# Side-chain substitutions in a minibinder against a DUF7079 protein

The target is a DUF7079 domain-containing protein from Pseudomonadaceae.

Target sequence: MGGLSTRQDQIRLWAALSDVFVDNAVDYASVARNLKGYERSAIETAFFVAVAPACYSNLQAPVPPIWTAFDSAWLAERIDCIREARRSSSLRRLLDRAFIANLRYRLKPEWQRIEMALDQQK

Starting minibinder: SNFEDFLGYSDAELLQIVRDMFIKPVEAIPDDEEGRRNKRFLIDDTIEAVEDLYEEHLDEVEEETGGRPTAVDRAILDKLAAIYDYLKAKRAAL

In silico complex, binder last:
Amino acid sequence: MGGLSTRQDQIRLWAALSDVFVDNAVDYASVARNLKGYERSAIETAFFVAVAPACYSNLQAPVPPIWTAFDSAWLAERIDCIREARRSSSLRRLLDRAFIANLRYRLKPEWQRIEMALDQQK
Amino acid sequence: SNFEDFLGYSDAELLQIVRDMFIKPVEAIPDDEEGRRNKRFLIDDTIEAVEDLYEEHLDEVEEETGGRPTAVDRAILDKLAAIYDYLKAKRAAL
């Protein structure tokens, strides 16, 4: 049992947060249980900068394809593609910065529910 | 950072992308006092992002050529300025 990799910890964090974007009722208590051990600021950054950009289109689709859970390997690959686009293109960085700012506005209720669920578990 | 992707689009195309992906969603926000405040914040944040990219590209020009922009550099800066001017006009119309 080697030490946990930072990558595996990141994928676990992303997968937990992605449950907010399924086309179904979200169990925020379950989401919060899976977020144990992460710093609040790391959770917030992962939610708005990585997970929401990768997953928000599911909520925008007329018939959302993801209604139970995102596959974590697929999610990690999608987030990797988004990060690479940001590194290689200043135009993509601009568009993504504007998009993330909009997501912070639109997803404020969901983030507040995550925060409440984290506060309720001790 | 790769600024050359800006050159793959005309000014009109870049402004259309910014309009479709950003300004249209912002304009859909309700036009009450809280909504207008959110619109101002979102447009101001994107203006700041454009300003930051403009400054970043100027810093690259200084490091690479001692401050003498090539024709490619000037074209990139002009496209950033066009986006900036568009966003400022939208901001002023709020």

All structures and binding outcomes here are computational predictions, and none has been measured.

## Asn2→His/Leu42→Lys

Substituting Asn2→His/Leu42→Lys in the binder is predicted to impair binding severely. Originally, loop residue Asn2 hydrogen-bonds to the backbone of target Ser88 and Ser90, while Leu42, in helix 3, rests against target Ala101. The variant yields no reliable bound structure, so the cause is unclear, though lysine may be a poor neighbor for this arginine-rich target helix.

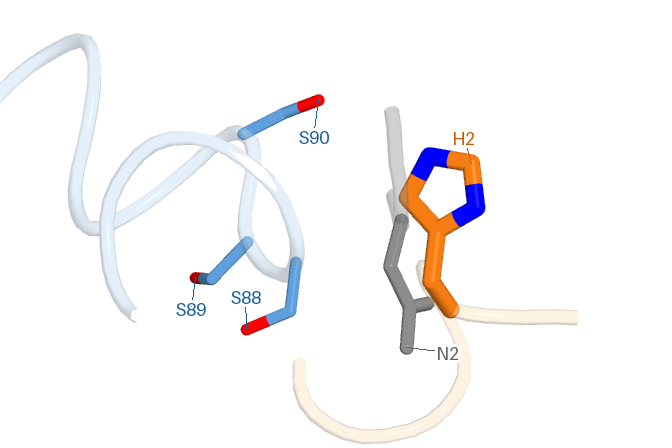
Asn2→His, overlaid on the earlier pose near target Ser88, Ser89 and Ser90, with the old side chain gray, the new one orange and target residues blue. Throughout, dashed lines are the polar contacts of just the one model drawn; the discussion ignores those that don't recur across predictions.

## Asn2→Gln/Leu42→Trp

Asn2→Gln/Leu42→Trp is computed to be unfavorable. Gln2 keeps the backbone link to target Ser90 and reaches Arg93, but leaves Ser88. Trp42 adds contacts with target Ala98 and Asn102, while binder Pro25 loses its backbone hydrogen bond to target Arg106. The indole may be too bulky here.

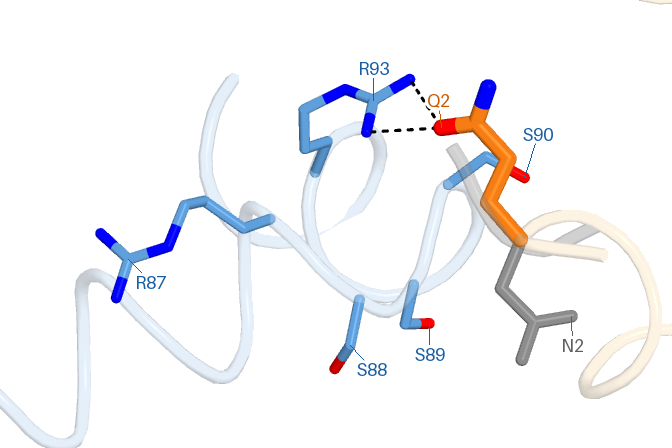
Asn2→Gln beside target Arg87 through Ser90 and Arg93.

## Ile17→Val/Thr46→Tyr

The prediction for Ile17→Val/Thr46→Tyr is impaired binding. Position 17, in helix 2, still touches target Leu95, and position 46, in helix 3, still touches target Ala98. Binder Pro25 again loses target Arg106, possibly because the large tyrosine nudges the helices apart.

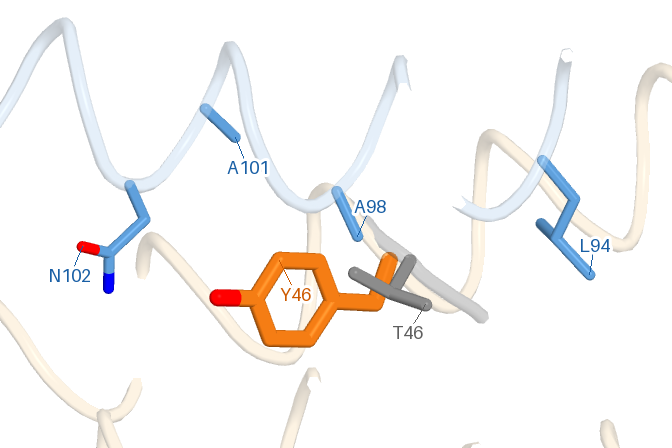
Thr46→Tyr with target Leu94, Ala98, Ala101 and Asn102.

## Phe22→Trp/Glu48→Gln

Phe22→Trp/Glu48→Gln is computed to be unfavorable. In helix 2, tryptophan meets target Ala98 just as phenylalanine does. In helix 3, neutral Gln48 cannot reproduce glutamate's salt bridge with target Arg97, which is the more visible loss.

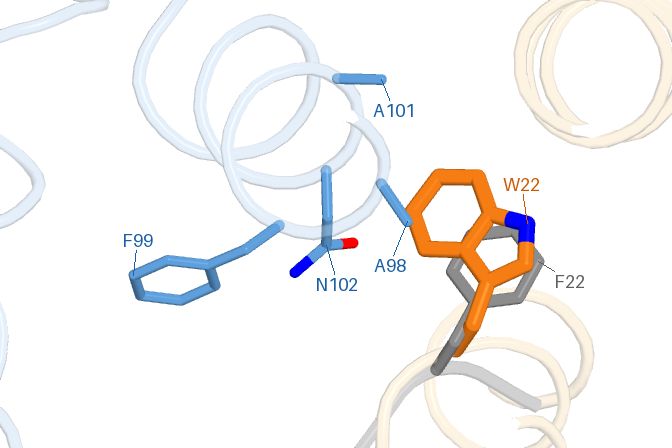
Phe22→Trp facing target Ala98, Phe99, Ala101 and Asn102.

## Pro25→Tyr/Asp45→Asn

Pro25→Tyr/Asp45→Asn is predicted to improve binding and becomes the working design. In helix 2, Tyr25 trades proline's backbone hydrogen bond to target Arg106 for packing against Ala98, Phe99 and Asn102. In helix 3, Asn45 replaces a salt bridge to target Arg97 with a hydrogen bond and also touches Ala101.

Binder Met21 takes over from Phe22 at target Ala98, and binder Phe41 engages target Ala101 and Arg104. Broader nonpolar coverage plausibly explains the gain, though neither substitution is isolated.

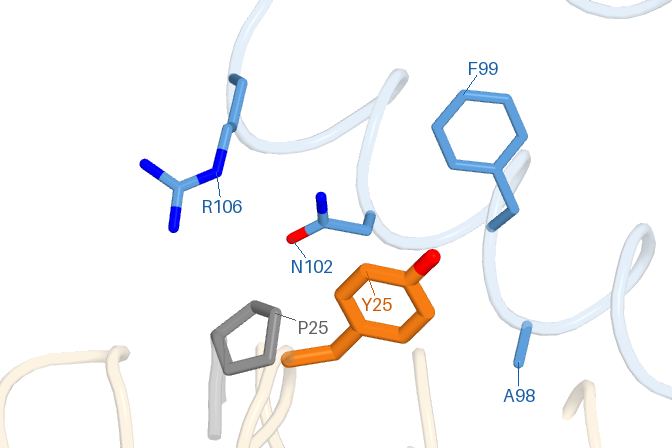
Pro25→Tyr among target Ala98, Phe99, Asn102 and Arg106.

## Asn2→Leu/Tyr9→Phe

Asn2→Leu/Tyr9→Phe leaves predicted binding essentially unchanged and is not kept. Leu2 gives up asparagine's side-chain hydrogen bonds but retains the backbone links to target Ser90 and packs against Ser88 through Ser90 and Arg93. Loop residue 9 still meets target Leu91, suggesting its hydroxyl is dispensable.

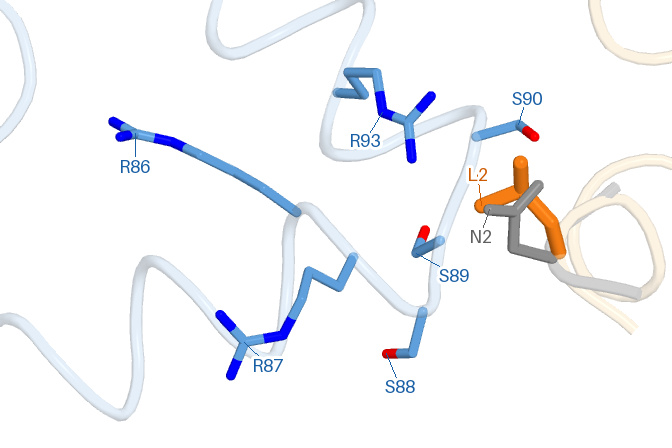
Asn2→Leu alongside target Arg86 through Ser90 and Arg93.

## Asp52→Asn/Glu56→Asp

With Asp52→Asn/Glu56→Asp, binding is predicted to weaken. Both helix 3 positions lose salt bridges: neutral Asn52 only grazes target Arg97, and the shorter Asp56 no longer reaches target Arg93. Losing them together may be the cost, although binder Asn2 also drops a hydrogen bond to the backbone of target Arg87.

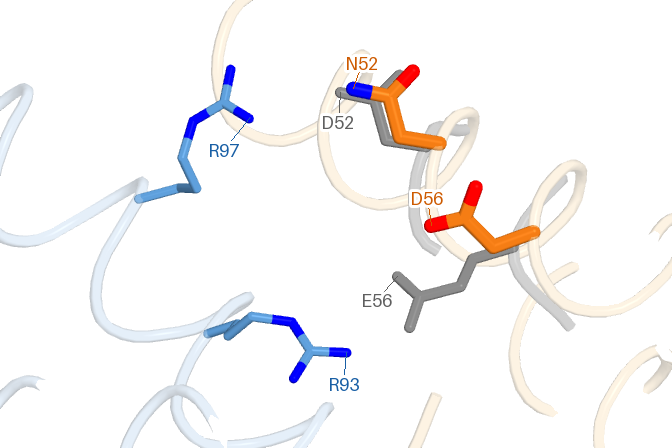
Asp52→Asn/Glu56→Asp opposite target Arg93 and Arg97.

## Leu42→Val/Thr46→Val

Leu42→Val/Thr46→Val is computed to be favorable and joins the working design. Val42 keeps target Ala101 while releasing Asn102. Val46 swaps threonine's hydroxyl for a methyl, turning marginal contact with target Leu94 and Ala98 into steady packing. Compact nonpolar groups may let helix 3 settle more snugly. Binder Asp52 loses its bridge to target Arg97, so that pairing appears expendable.

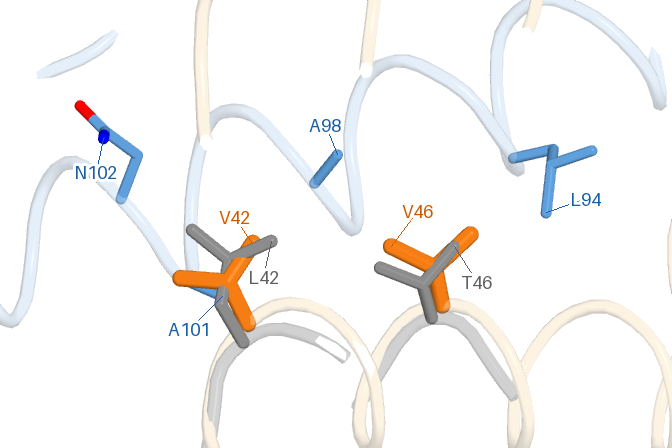
Leu42→Val/Thr46→Val across from target Leu94, Ala98, Ala101 and Asn102.

## Phe41→Trp/Glu56→Gln

Phe41→Trp/Glu56→Gln is predicted to impair binding. The larger ring in helix 3 finds no partners beyond target Ala101 and Arg104. Gln56 forfeits the salt bridge to target Arg93, and binder Asp5 stops packing against target Ser89. Either substitution could be responsible.

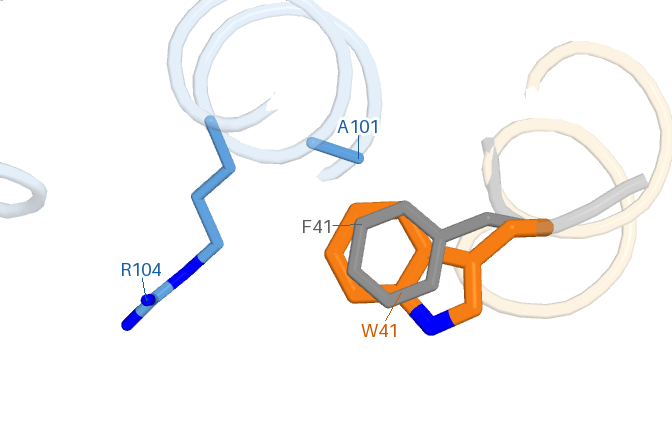
Phe41→Trp next to target Ala101 and Arg104.

## Tyr25→Pro/Glu48→Gly

Tyr25→Pro/Glu48→Gly is computed to be strongly unfavorable. Proline abandons tyrosine's contacts with target Ala98 and Phe99 and only brushes Asn102. Binder Met21 and Phe41 also lose target Ala98 and Ala101, respectively. Glycine removes the salt bridge to target Arg97 and may loosen helix 3.

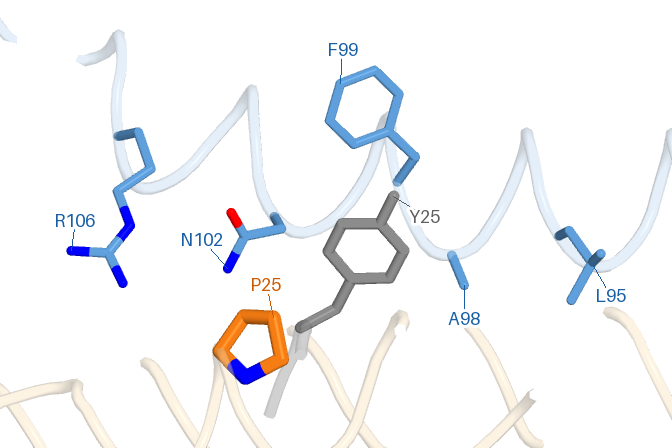
Tyr25→Pro with target Leu95, Ala98, Phe99, Asn102 and Arg106.

## Val46→Thr/Glu56→Ala

For Val46→Thr/Glu56→Ala, predicted binding stays about level, and the working design stands. Thr46 keeps target Ala98 but loses Leu94, and Ala56 cannot bridge to target Arg93. Neither contact seems essential, which hints that Val42 matters more in the valine pair. It also suggests that the lost Arg93 bridge alone does not explain the Asp56 and Gln56 variants.

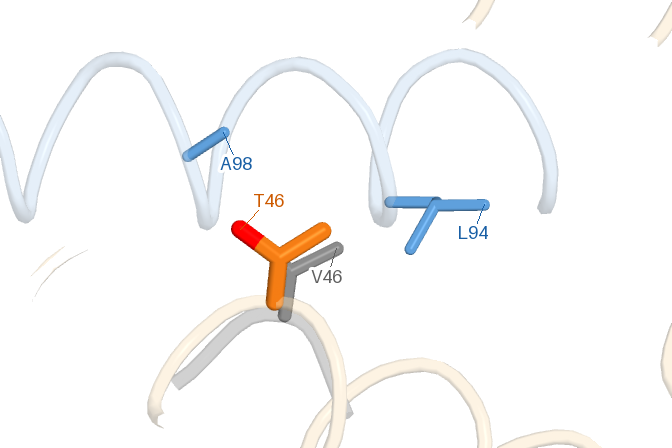
Val46→Thr near target Leu94 and Ala98.

## Glu48→Val/Leu53→Ala

A large drop in predicted binding follows Glu48→Val/Leu53→Ala. Val48 loses the salt bridge to target Arg97. In helix 3, Leu53 covers target Ser90 and Leu94, whereas alanine scarcely reaches Leu94. The binder shifts, and its Asn2 loses contacts with target Ser88 and Ser90, suggesting that the replaced side chains help fix its position.

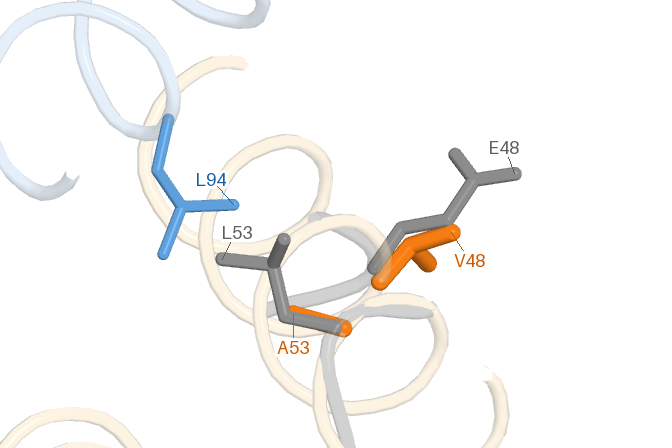
Glu48→Val/Leu53→Ala with target Leu94, the old binder overlaid on the new pose.

## Val42→Leu/Asn45→Tyr

Val42→Leu/Asn45→Tyr is predicted to impair binding sharply. Leu42 regains target Asn102, while Tyr45 lies against target Arg97 and Ala101 without asparagine's hydrogen bond. The contacts hardly explain so large a penalty, but two enlarged side chains may crowd the area around Ala101.

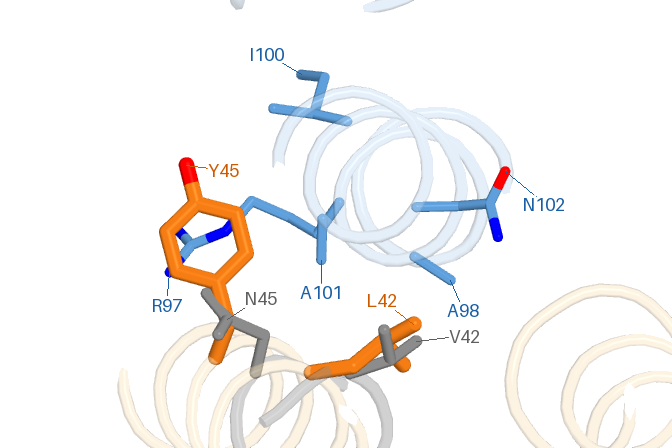
Val42→Leu/Asn45→Tyr beside target Arg97, Ala98, Ile100, Ala101 and Asn102.

## Val46→Asn/Glu48→Arg

Val46→Asn/Glu48→Arg is computed to be highly unfavorable. Polar Asn46 largely disengages from target Leu94 and Ala98, and Arg48 replaces the salt bridge to target Arg97 with a charge likely to repel it. The binder repositions, bringing its Phe3 onto target Leu95 and Phe99 and breaking Asn2's backbone links to target Ser90.

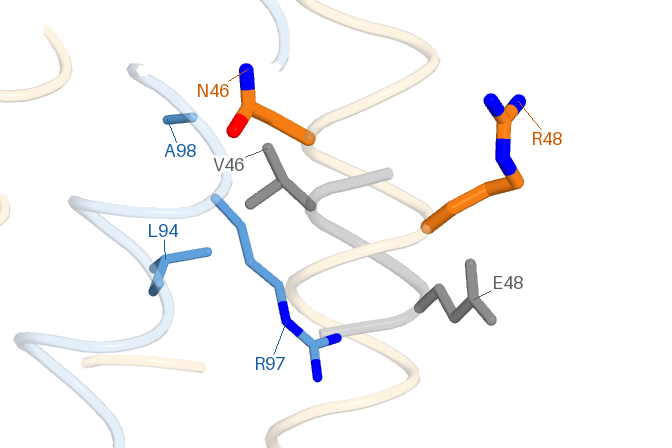
Val46→Asn/Glu48→Arg with target Leu94, Arg97 and Ala98.

## Phe3→Tyr/Leu53→Ala

Predicted binding falls steeply with Phe3→Tyr/Leu53→Ala. In helix 1, Tyr3 preserves the contact with target Ser90, but Ala53 loses Ser90 and keeps only Leu94. Again the pose moves and binder Asn2 loses its hold. Both Ala53 variants behave this way, pointing to leucine's bulk as an anchor.

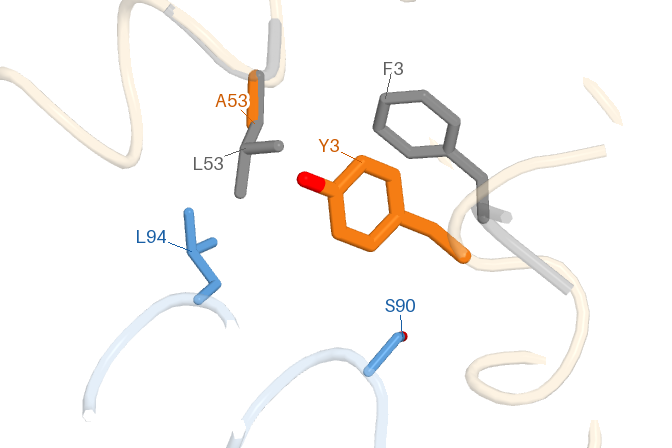
Phe3→Tyr/Leu53→Ala near target Ser90 and Leu94, the old binder overlaid on the new pose.

## Leu14→Val/Phe41→Tyr

Leu14→Val/Phe41→Tyr is computed to be roughly neutral and is not adopted. In helix 2, the shorter Val14 loses target Leu91, perhaps tolerably because other binder residues surround that leucine. Tyr41 meets target Ala101 and Arg104 as phenylalanine does.

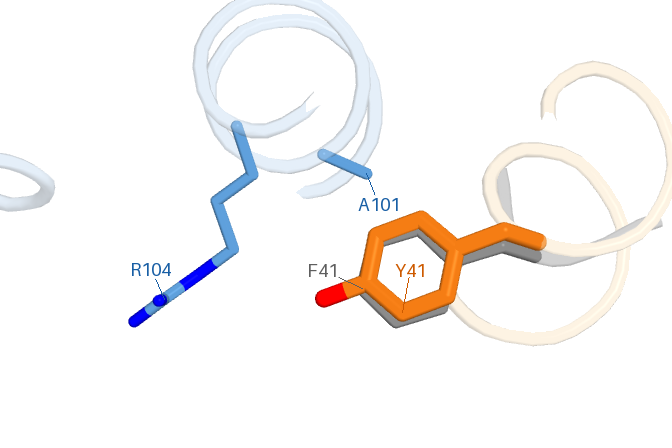
Phe41→Tyr beside target Ala101 and Arg104.

## The resulting design

The best design carries Pro25→Tyr/Leu42→Val/Asp45→Asn/Thr46→Val. It is predicted to bind far better than the starting minibinder, with a confidently modelled interface.

Final sequence: SNFEDFLGYSDAELLQIVRDMFIKYVEAIPDDEEGRRNKRFVIDNVIEAVEDLYEEHLDEVEEETGGRPTAVDRAILDKLAAIYDYLKAKRAAL

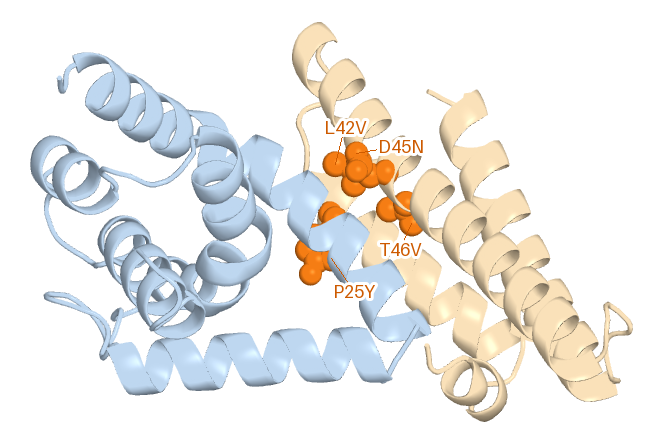
The final complex, with the target pale blue, the binder pale orange and the substituted side chains as orange spheres.

## What this target wants from a binder

The predictions favor nonpolar coverage along one target helix, with side chains sized to each site. Because substitutions come in pairs, individual preferences remain inferences.

The favored binder places tyrosine at 25 over target Ala98, Phe99 and Asn102, leucine at 53 over target Ser90 and Leu94, and phenylalanine or tyrosine at 41 against target Ala101 and Arg104. Between these, compact residues fare best: valine at 42, asparagine at 45, and valine or threonine at 46. Binder Phe6, Tyr9, Leu14, Ile17 and Met21 cover target Leu91 and Leu95, with some latitude at 9 and 14.

Among polar contacts, the predictions favor keeping binder Glu48 paired with target Arg97, since every variant replacing it fares worse, and preserving position 2's backbone links to target Ser90. The salt bridges from binder positions 52 and 56 look more dispensable.

The predictions disfavor large aromatics at 42, 45 and 46, positive charges at 42 and 48, and trimming Leu53 to alanine.